# Fitting a nanobody to the helices of a DUF6455 protein

How do you grip a helical surface where alanines and leucines lie right beside asparagines and acidic side chains? Covering the nonpolar groups is favorable, but stripping water from their polar neighbors has a cost unless the binder offers them new partners. That is the problem posed by our target, a DUF6455 family protein from Roseibium.

Here is the target: MNWMNRLNHRAELMGRMLETIGVNTHDLEGHIPGEELNAAAARCEDCSHAGECRTWLEQNACGSSVPMEACPNHDLFVTWSNKPPKSTS

And here is the starting nanobody: QVQLVESGGGLVQPGGSLRLSCAASRSILRYAVLGWYRQAPGKERESVASHLGDDRSYYADSVKGRFTISRDNAKNTVYLQMNSLKPEDTAVYYCTTNDIIHGEESWGQGTQVTVSS

Predicted structure:
């Protein structure tokens, strides 16, 4: 069983989703509570919509203001996208 | 590009312990899927342990209760504590990261663990 490959694939989808909705991935470092990251990883690992997610990401490669509706992290990622994106000038 | 450097392998008797270390070249361990694979001679590479986030750890059934994956964010280092070692644990152990931020998978060069009487 390739459960680690599943984890790696789900992490990739999560990163692509964040990028697509405009969450600055560099701002994630140090700005996201560990418990939120753990919850997001758990939801993505358990998600039954990975194929739909991949298709949605391809269809929204130019960007989107919100995540895929079926994404189990939809509300959380909207919250992350509303955090101040940078503290630098 | 993350560089991974493994250490801590060696020869140990059955029932012994080893701790493997994997030092990363930059600070990404909090936002990466961390993993250990192993490959014994003549066998396919297999997943051993994985860690995501602050405290989510996953293990192959064959090592549950004996191996513990952990990390030290200040040192950018992943550990695999291996207790109650058995001859079946003999393999080259590889450290991996899959960086959520950059979507990049990185592998170490491997460290040999030999469990023999």
């Amino acid at each position: 069983m390739n459960w680690m490959n599943r984890l790696n694939h789900r992490a990739e989808l999560m990163g692509r989703m964040l990028e697509t909705i405009g969450v600055n991935t560099h701002d994630l470092e140090g700005h996201i509570p560990g418990e939120e990251l753990n919850a997001a990883a758990a939801r993505c690992e358990d998600c039954s919509h990975a194929g739909e997610c991949r298709t949605w990401l391809e269809q929204n490669a130019c960007g989107s203001s919100v995540p895929m509706e079926a994404c189990p992290n939809h509300d959380l990622f909207v919250t992350w996208s509303n955090k101040p994106p940078k503290s630098t000038s | 590009q993350v560089q991974l450097v493994e250490s801590g392998g060696g020869l140990v008797q059955p029932g012994g312990s080893l701790r493997l270390s994997c030092a990363a070249s930059r600070s990404i361990l909090r936002y990466a899927v961390l993993g250990w694979y192993r490959q014994a001679p003549g066998k396919e590479r297999e997943s051993v342990a994985s860690h995501l986030g602050d405290d989510r750890s996953y293990y192959a059934d064959s090592v549950k209760g004996r191996f513990t994956i952990s990390r030290d964010n200040a040192k950018n280092t992943v550990y695999l504590q291996m207790n109650s070692l058995k001859p079946e644990d003999t393999a080259v152990y590889y450290c991996t990261t899959n960086d959520i931020i950059h979507g990049e998978e990185s592998w170490g060069q491997g460290t040999q663990v030999t469990v023999s009487s």

Every structure and every effect we discuss comes from computational prediction, with nothing measured. Numbering runs sequentially along each chain and follows no antibody scheme. Each step makes one or more swaps in the best design so far, which we call the working design.

## The CDR2 flanks

We begin with S50T, and with this swap the modelled complex seems more loosely bound. Threonine adds a methyl group next to the hydroxyl at this CDR2 position. Neither the starting nanobody nor the variant can be placed reliably on the target, so we have no contacts to explain the difference. Ser50 stays.

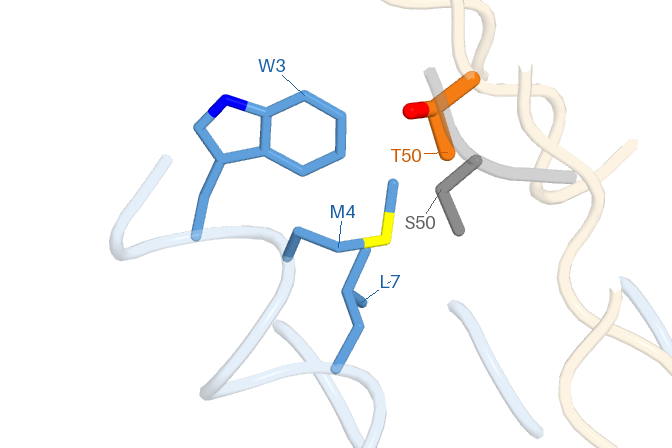
S50T near target Trp3, Met4 and Leu7, with the old side chain gray, the new one orange and target residues blue. These views use one predicted model apiece and draw its polar contacts as dashes; the text goes by what most predictions agree on, which may be fewer bonds.

The predicted outcome of R56S for engagement of the target is a loss. A long, positively charged side chain in CDR2 becomes short and neutral. The docking is uncertain both before and after, so we cannot name a broken interaction, and we keep the starting design.

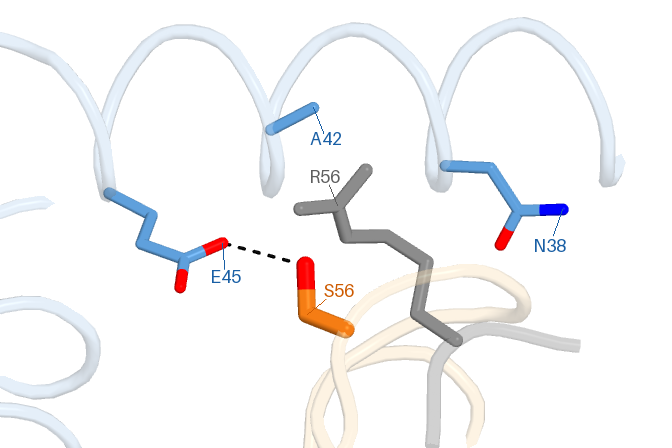
R56S with target Asn38, Ala42 and Glu45.

## CDR3 and its neighboring loops

Now take the binder carrying N98F, which is predicted to outperform the working design in binding the target. For the first time we have a credible arrangement of the two proteins, with Phe98 of CDR3 lying against target Asn8, Ala11 and Glu12. Alanine leaves a low spot on a helix, and a flat ring plausibly covers it better than a small polar amide. We carry Phe98 forward.

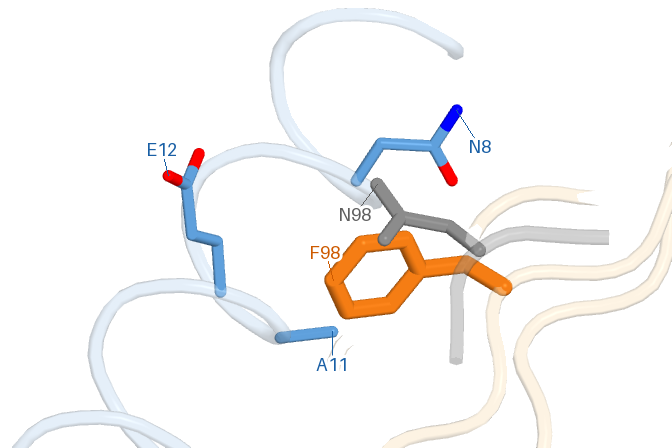
N98F with target Asn8, Ala11 and Glu12.

If F98W is engineered into this binder, the target is expected to find it a far looser partner. The fit against target Asn8, Ala11 and Glu12 gives way to an uncertain docking. Tryptophan is aromatic too, but its double ring may be too large or differently shaped for this spot.

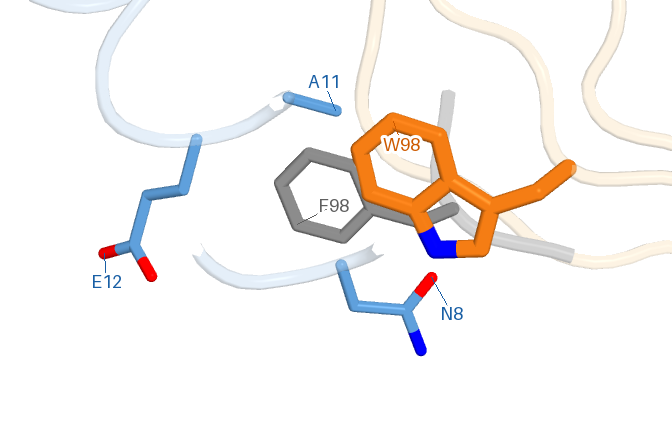
F98W beside target Asn8, Ala11 and Glu12.

Introducing L52H and R56I together sharply decreases the predicted affinity. In the working design, Leu52 rests on target Ala41 and Glu45, while binder Arg56 touches target Ala42 and forms salt bridges with Glu45 and Asp46. The variant has no dependable placement. Losing that charge pairing could be responsible, as could making position 52 more polar, and this step cannot separate them.

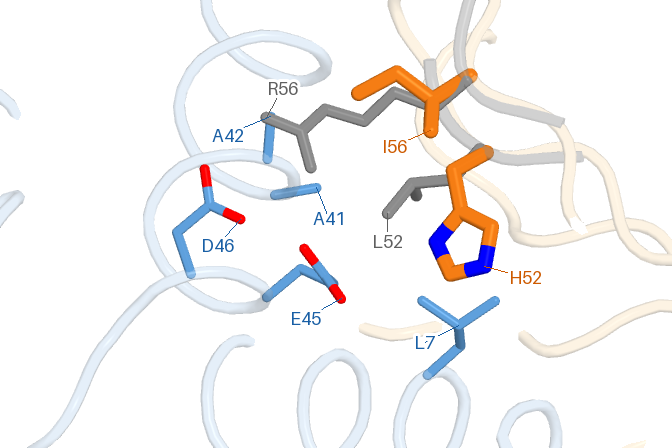
L52H and R56I laid onto the earlier design's pose, with target Leu7, Ala41, Ala42, Glu45 and Asp46.

The combined Y31K and F98W change seems to hurt predicted binding badly. Tyr31 in CDR1 gives up a ring that leans on target Leu37, Phe98 is replaced in CDR3, and the complex loses its definition. Since F98W is already very damaging alone, we learn little about the lysine. The working design still carries only N98F.

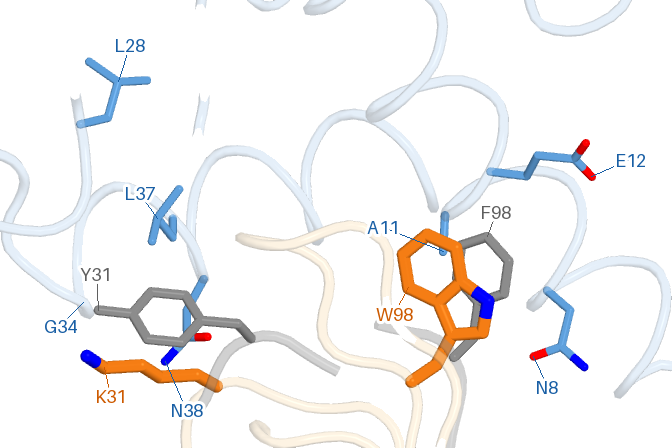
Y31K and F98W with target Asn8, Ala11, Glu12, Leu28 and Leu37.

## The CDR2 turn

With D54S, the modelled complex seems about as tightly bound. Binder Asp54 only grazes target Asn38, and serine does the same. A side chain so little engaged can apparently shed its charge without consequence in this setting. We keep Asp54.

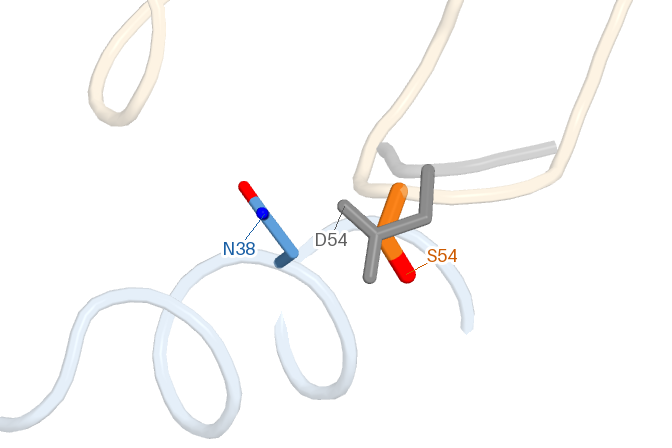
D54S next to target Asn38.

The predicted outcome of G53I is a large improvement in engagement. Binder Gly53 hardly reaches target Asn38, whereas isoleucine settles onto target Leu37 and Ala41, a helical turn apart. Burying that hydrophobic patch is a likely source of the gain.

The effect also spreads. Arg30 in CDR1 now lies along target Leu37 and hydrogen-bonds to Asn38 and the backbone of Gly34, although binder Arg56 lets go of target Ala42. Ile53 joins Phe98 in the working design.

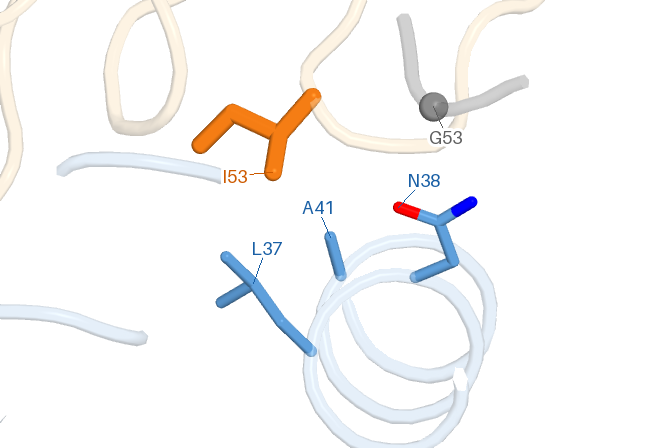
G53I with target Leu37, Asn38 and Ala41.

## Along the target's N-terminal helix

Consider the binder carrying I100F, which falls far short of the working design in predicted binding. Ile100 in CDR3 touches target Ala11, and with phenylalanine there the nanobody has no well-defined position. The larger ring may be hard to accommodate in this particular design, but the contacts do not tell us why.

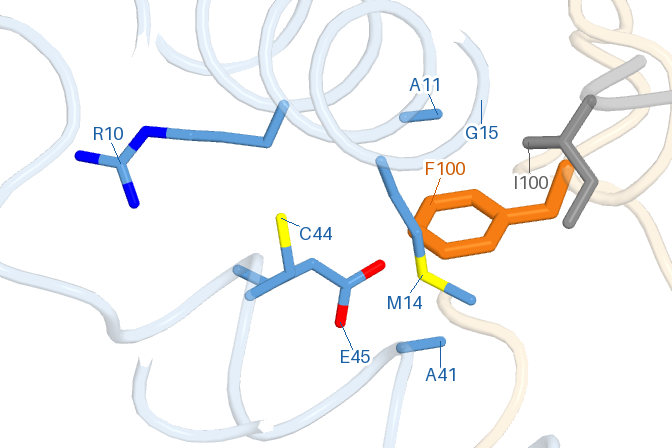
I100F with target Arg10, Ala11, Met14, Gly15, Ala41, Cys44 and Glu45.

If we put S50H into the binder, the target is predicted to find it a much looser partner. Binder Ser50 sits against target Trp3 and Met4, and histidine leaves the docking unresolved. Recall that threonine also loses ground, in the starting design. Both are bigger than serine, which suggests that room is limited here.

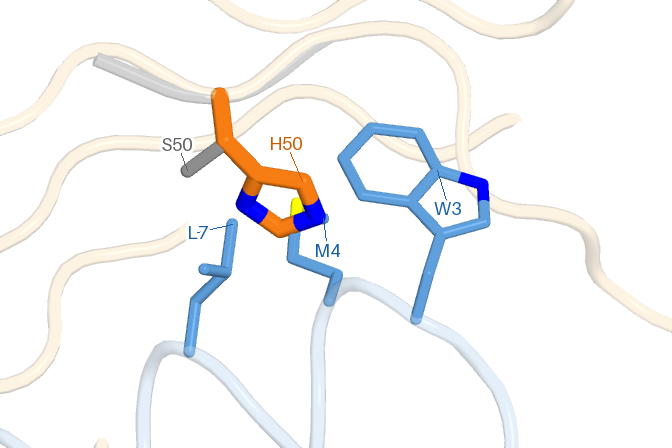
S50H superimposed on the earlier design's pose, with target Trp3, Met4 and Leu7.

Introducing Y58T greatly lowers the computed affinity. Tyr58, at the end of CDR2, nestles against target Trp3 and Leu7, and the threonine variant cannot be placed with confidence. Threonine retains a hydroxyl, but probably lacks the reach and breadth to cover those hydrophobic side chains.

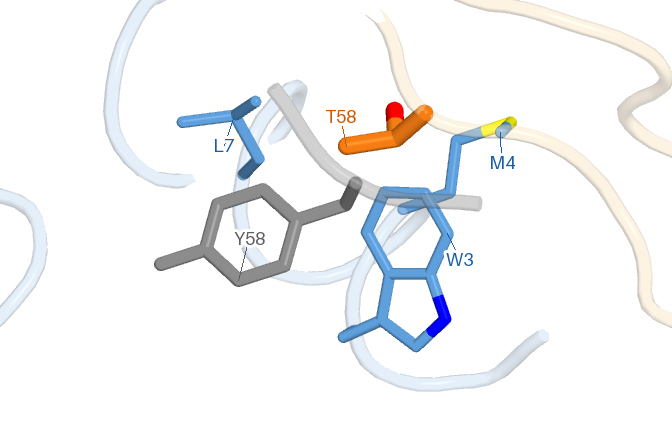
Y58T with target Trp3, Met4 and Leu7.

The Y58R change seems to do serious harm to modelled binding. Arginine still touches target Trp3 and makes a salt bridge with Glu45, but it abandons Leu7. Elsewhere, binder Ser47 gains a hydrogen bond to the backbone of target Met4, and binder Ile101 meets target Leu28, while binder Arg30 loses its hold on target Gly34, Leu37 and Asn38. The new interactions apparently fail to repay the lost ones, and Tyr58 stays.

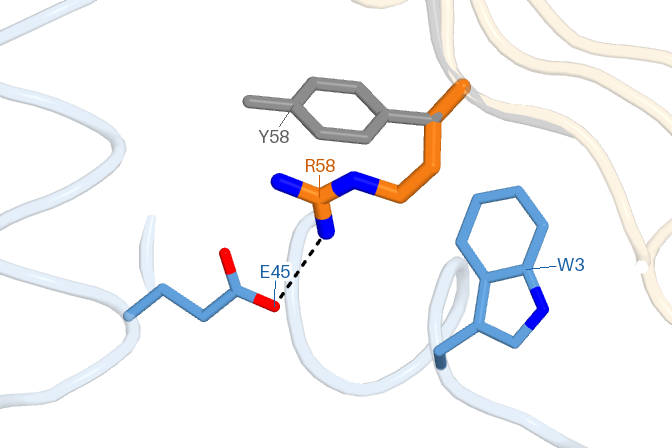
Y58R with target Trp3 and Glu45, the old binder laid onto the new pose.

## The patches around target Asn38 and Ala11

With R30S, the predicted complex seems far more loosely bound. Binder Arg30 uses both parts of its side chain: a polar tip suited to hydrogen bonding with target Asn38 and the Gly34 backbone, and a long stem suited to lying on Leu37. Serine is presumably too short for that, and no trustworthy docking remains.

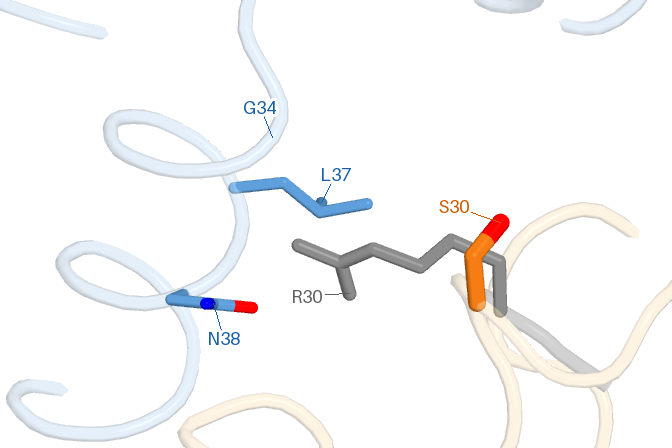
R30S with target Gly34, Leu37 and Asn38.

The computed outcome of L52F with F98L is a large loss of engagement. In the current working design, Leu52 contacts target Leu7 and Glu45, and Phe98 covers the patch around target Ala11. Both positions remain hydrophobic, yet the binding arrangement becomes uncertain. Shape therefore seems to matter, although this pair alone cannot tell us at which position.

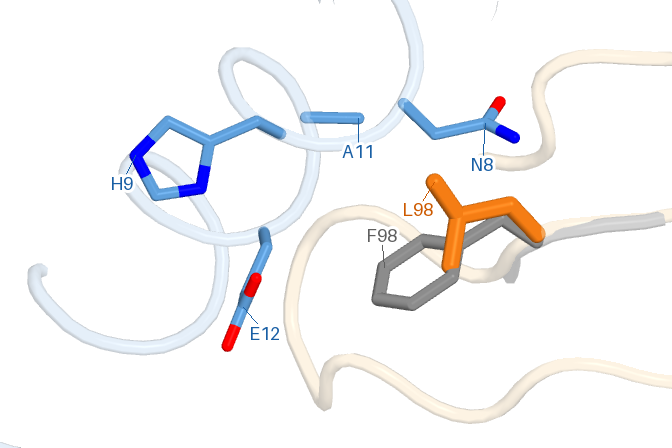
F98L laid onto the earlier design's pose, with target Asn8, His9, Ala11 and Glu12.

Next comes the binder carrying R30K and Y31K, predicted to underperform the working design by a wide margin. Binder Tyr31 rests on target Glu29 and Leu37, beside the hydrogen bonds of Arg30, and with lysines at both positions the nanobody finds no clear seat. Positive charge alone appears insufficient for CDR1, but either swap could be to blame.

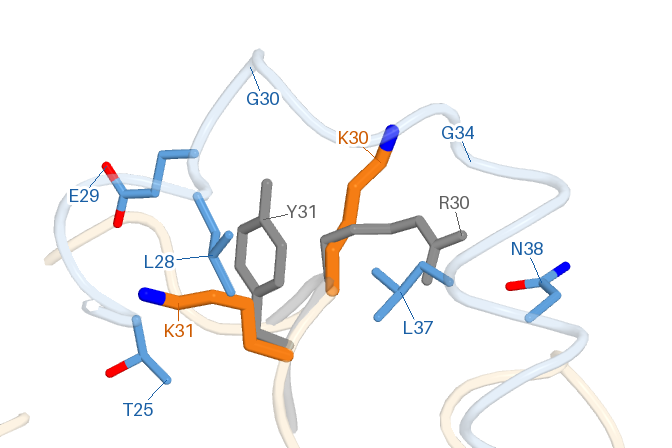
R30K and Y31K overlaid on the earlier design's pose, with target Leu28, Glu29, Gly34, Leu37 and Asn38.

If D54N is built in, the target is expected to find the binder a far looser partner. Binder Asp54 by now lies against target Asn38 and Ala42, and asparagine keeps those contacts, so they do not explain the result. The losses appear elsewhere: binder Arg30 releases target Gly34 and Leu37, and binder Arg56 loses its salt bridge to target Asp46. Even a swap of nearly identical size can apparently disturb a neighboring loop.

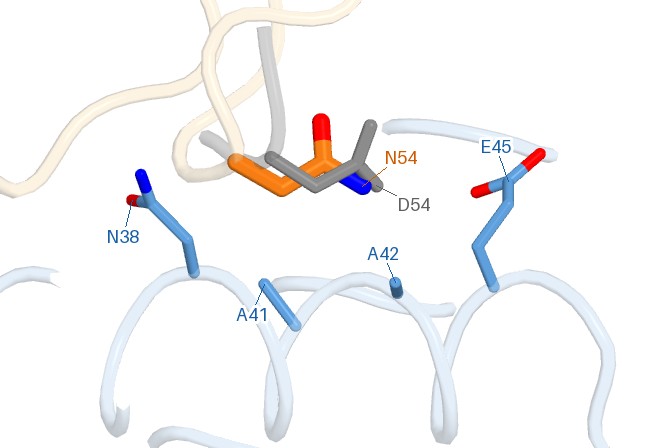
D54N with target Asn38, Ala41, Ala42 and Glu45.

Introducing F98L by itself steeply reduces the predicted affinity. Without the ring on target Asn8, Ala11 and Glu12, the docking is again unreliable, so this swap needs no help from L52F to do damage. Phenylalanine now beats asparagine, tryptophan and leucine here, which points to a preference for a flat ring of moderate size.

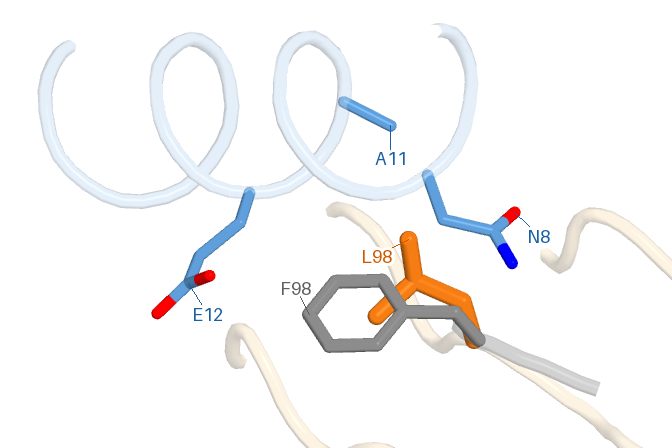
F98L beside target Asn8, Ala11 and Glu12.

The paired D54S and I100F change seems to help predicted binding. Where binder Ile100 reaches only target Ala11, Phe100 also covers Met14, Gly15 and Leu28, plausibly using the space that glycine leaves on the helix. Binder Ser54 leaves target Asn38, touches Ala41 and Ala42, and hydrogen-bonds to Glu45. Binder Arg56 gains contact with target Ala42 and a salt bridge to Glu45, while binder Ile101 parts from target Glu29.

Remember that I100F alone is a large loss in this same working design, and that D54S is neutral before Ile53 arrives. Perhaps serine lets the nanobody settle in a way that admits the ring. We carry both swaps forward.

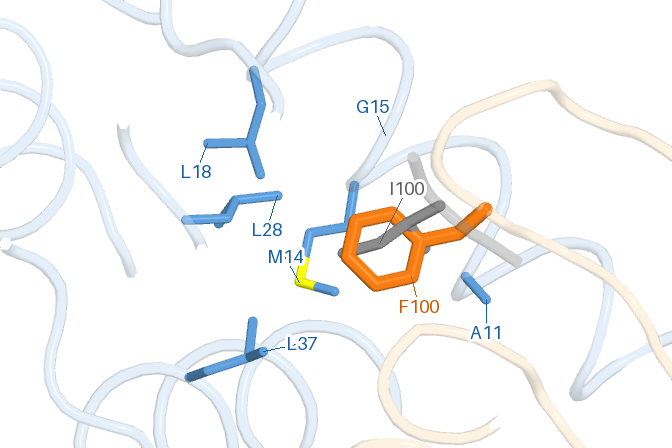
I100F with target Ala11, Met14, Gly15, Leu18, Leu28 and Leu37.

With R30N, the modelled complex seems much more loosely bound. The arginine's grip on target Gly34, Leu37 and Asn38 shrinks to a backbone hydrogen bond with Asn38, and the nanobody shifts. Binder Arg26 and Tyr31 gain a salt bridge and a hydrogen bond, respectively, with target Glu29, and binder Ile53 reaches target Ala42. However, Tyr31 leaves target Leu28, and framework Ser47 leaves target Asn2 and Trp3. It appears to be a poor trade, and Arg30 stays.

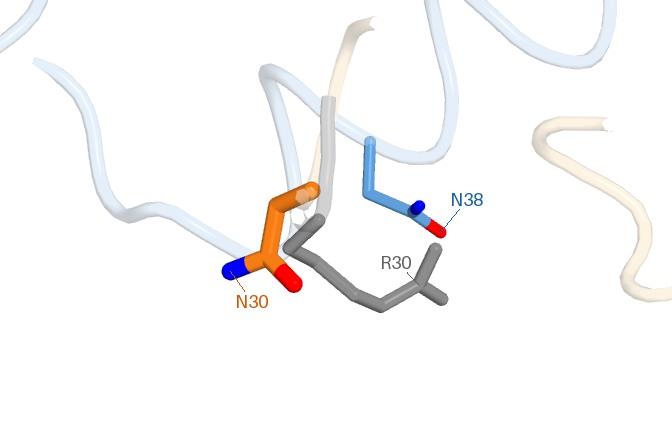
R30N with target Asn38, the old binder laid onto the new pose.

## The whole interface

The best design overall carries G53I, D54S, N98F and I100F. It has a confidently modelled interface and is predicted to bind far better than the starting nanobody.

Here is its sequence: QVQLVESGGGLVQPGGSLRLSCAASRSILRYAVLGWYRQAPGKERESVASHLISDRSYYADSVKGRFTISRDNAKNTVYLQMNSLKPEDTAVYYCTTFDFIHGEESWGQGTQVTVSS

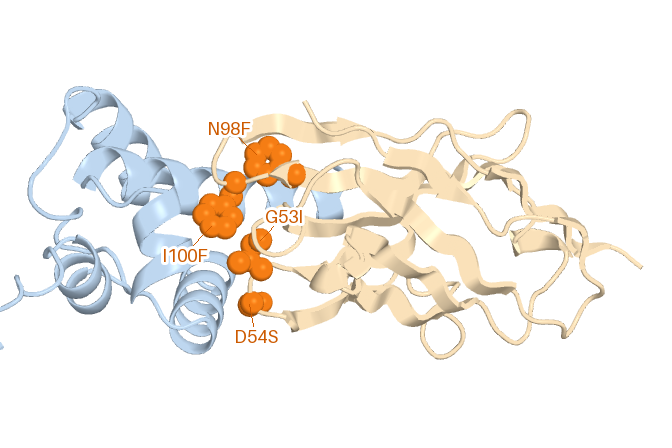
The final complex, with the target pale blue, the binder pale orange and side chains that differ from the start as orange spheres.

So what does this target want? Along its N-terminal helix, the predictions favor aromatic rings: binder Tyr58 on target Trp3 and Leu7, Phe98 over target Ala11, and Phe100 across target Met14 and Gly15, the last only in company with Ser54. They favor a small serine at binder position 50. Nearby, framework Tyr37 and Ser47 hydrogen-bond to target Asn2, though neither is tested by a swap.

Along the target helix from Gly34 to Asp46, they favor a hydrophobic isoleucine at binder position 53, a small hydroxyl side chain at 54, and arginines on either side, Arg30 for hydrogen bonds and Arg56 for the acidic residues. Binder Tyr31 and Leu52 add packing, but they are changed only in pairs, so their individual worth is uncertain.

The predictions argue against enlarging position 50, shortening either arginine, putting asparagine at 54, removing the ring at 58, or exchanging Phe98 for something larger or nonaromatic. They also favor judging swaps in combination, because the side chain that suits one loop can depend on what another loop carries.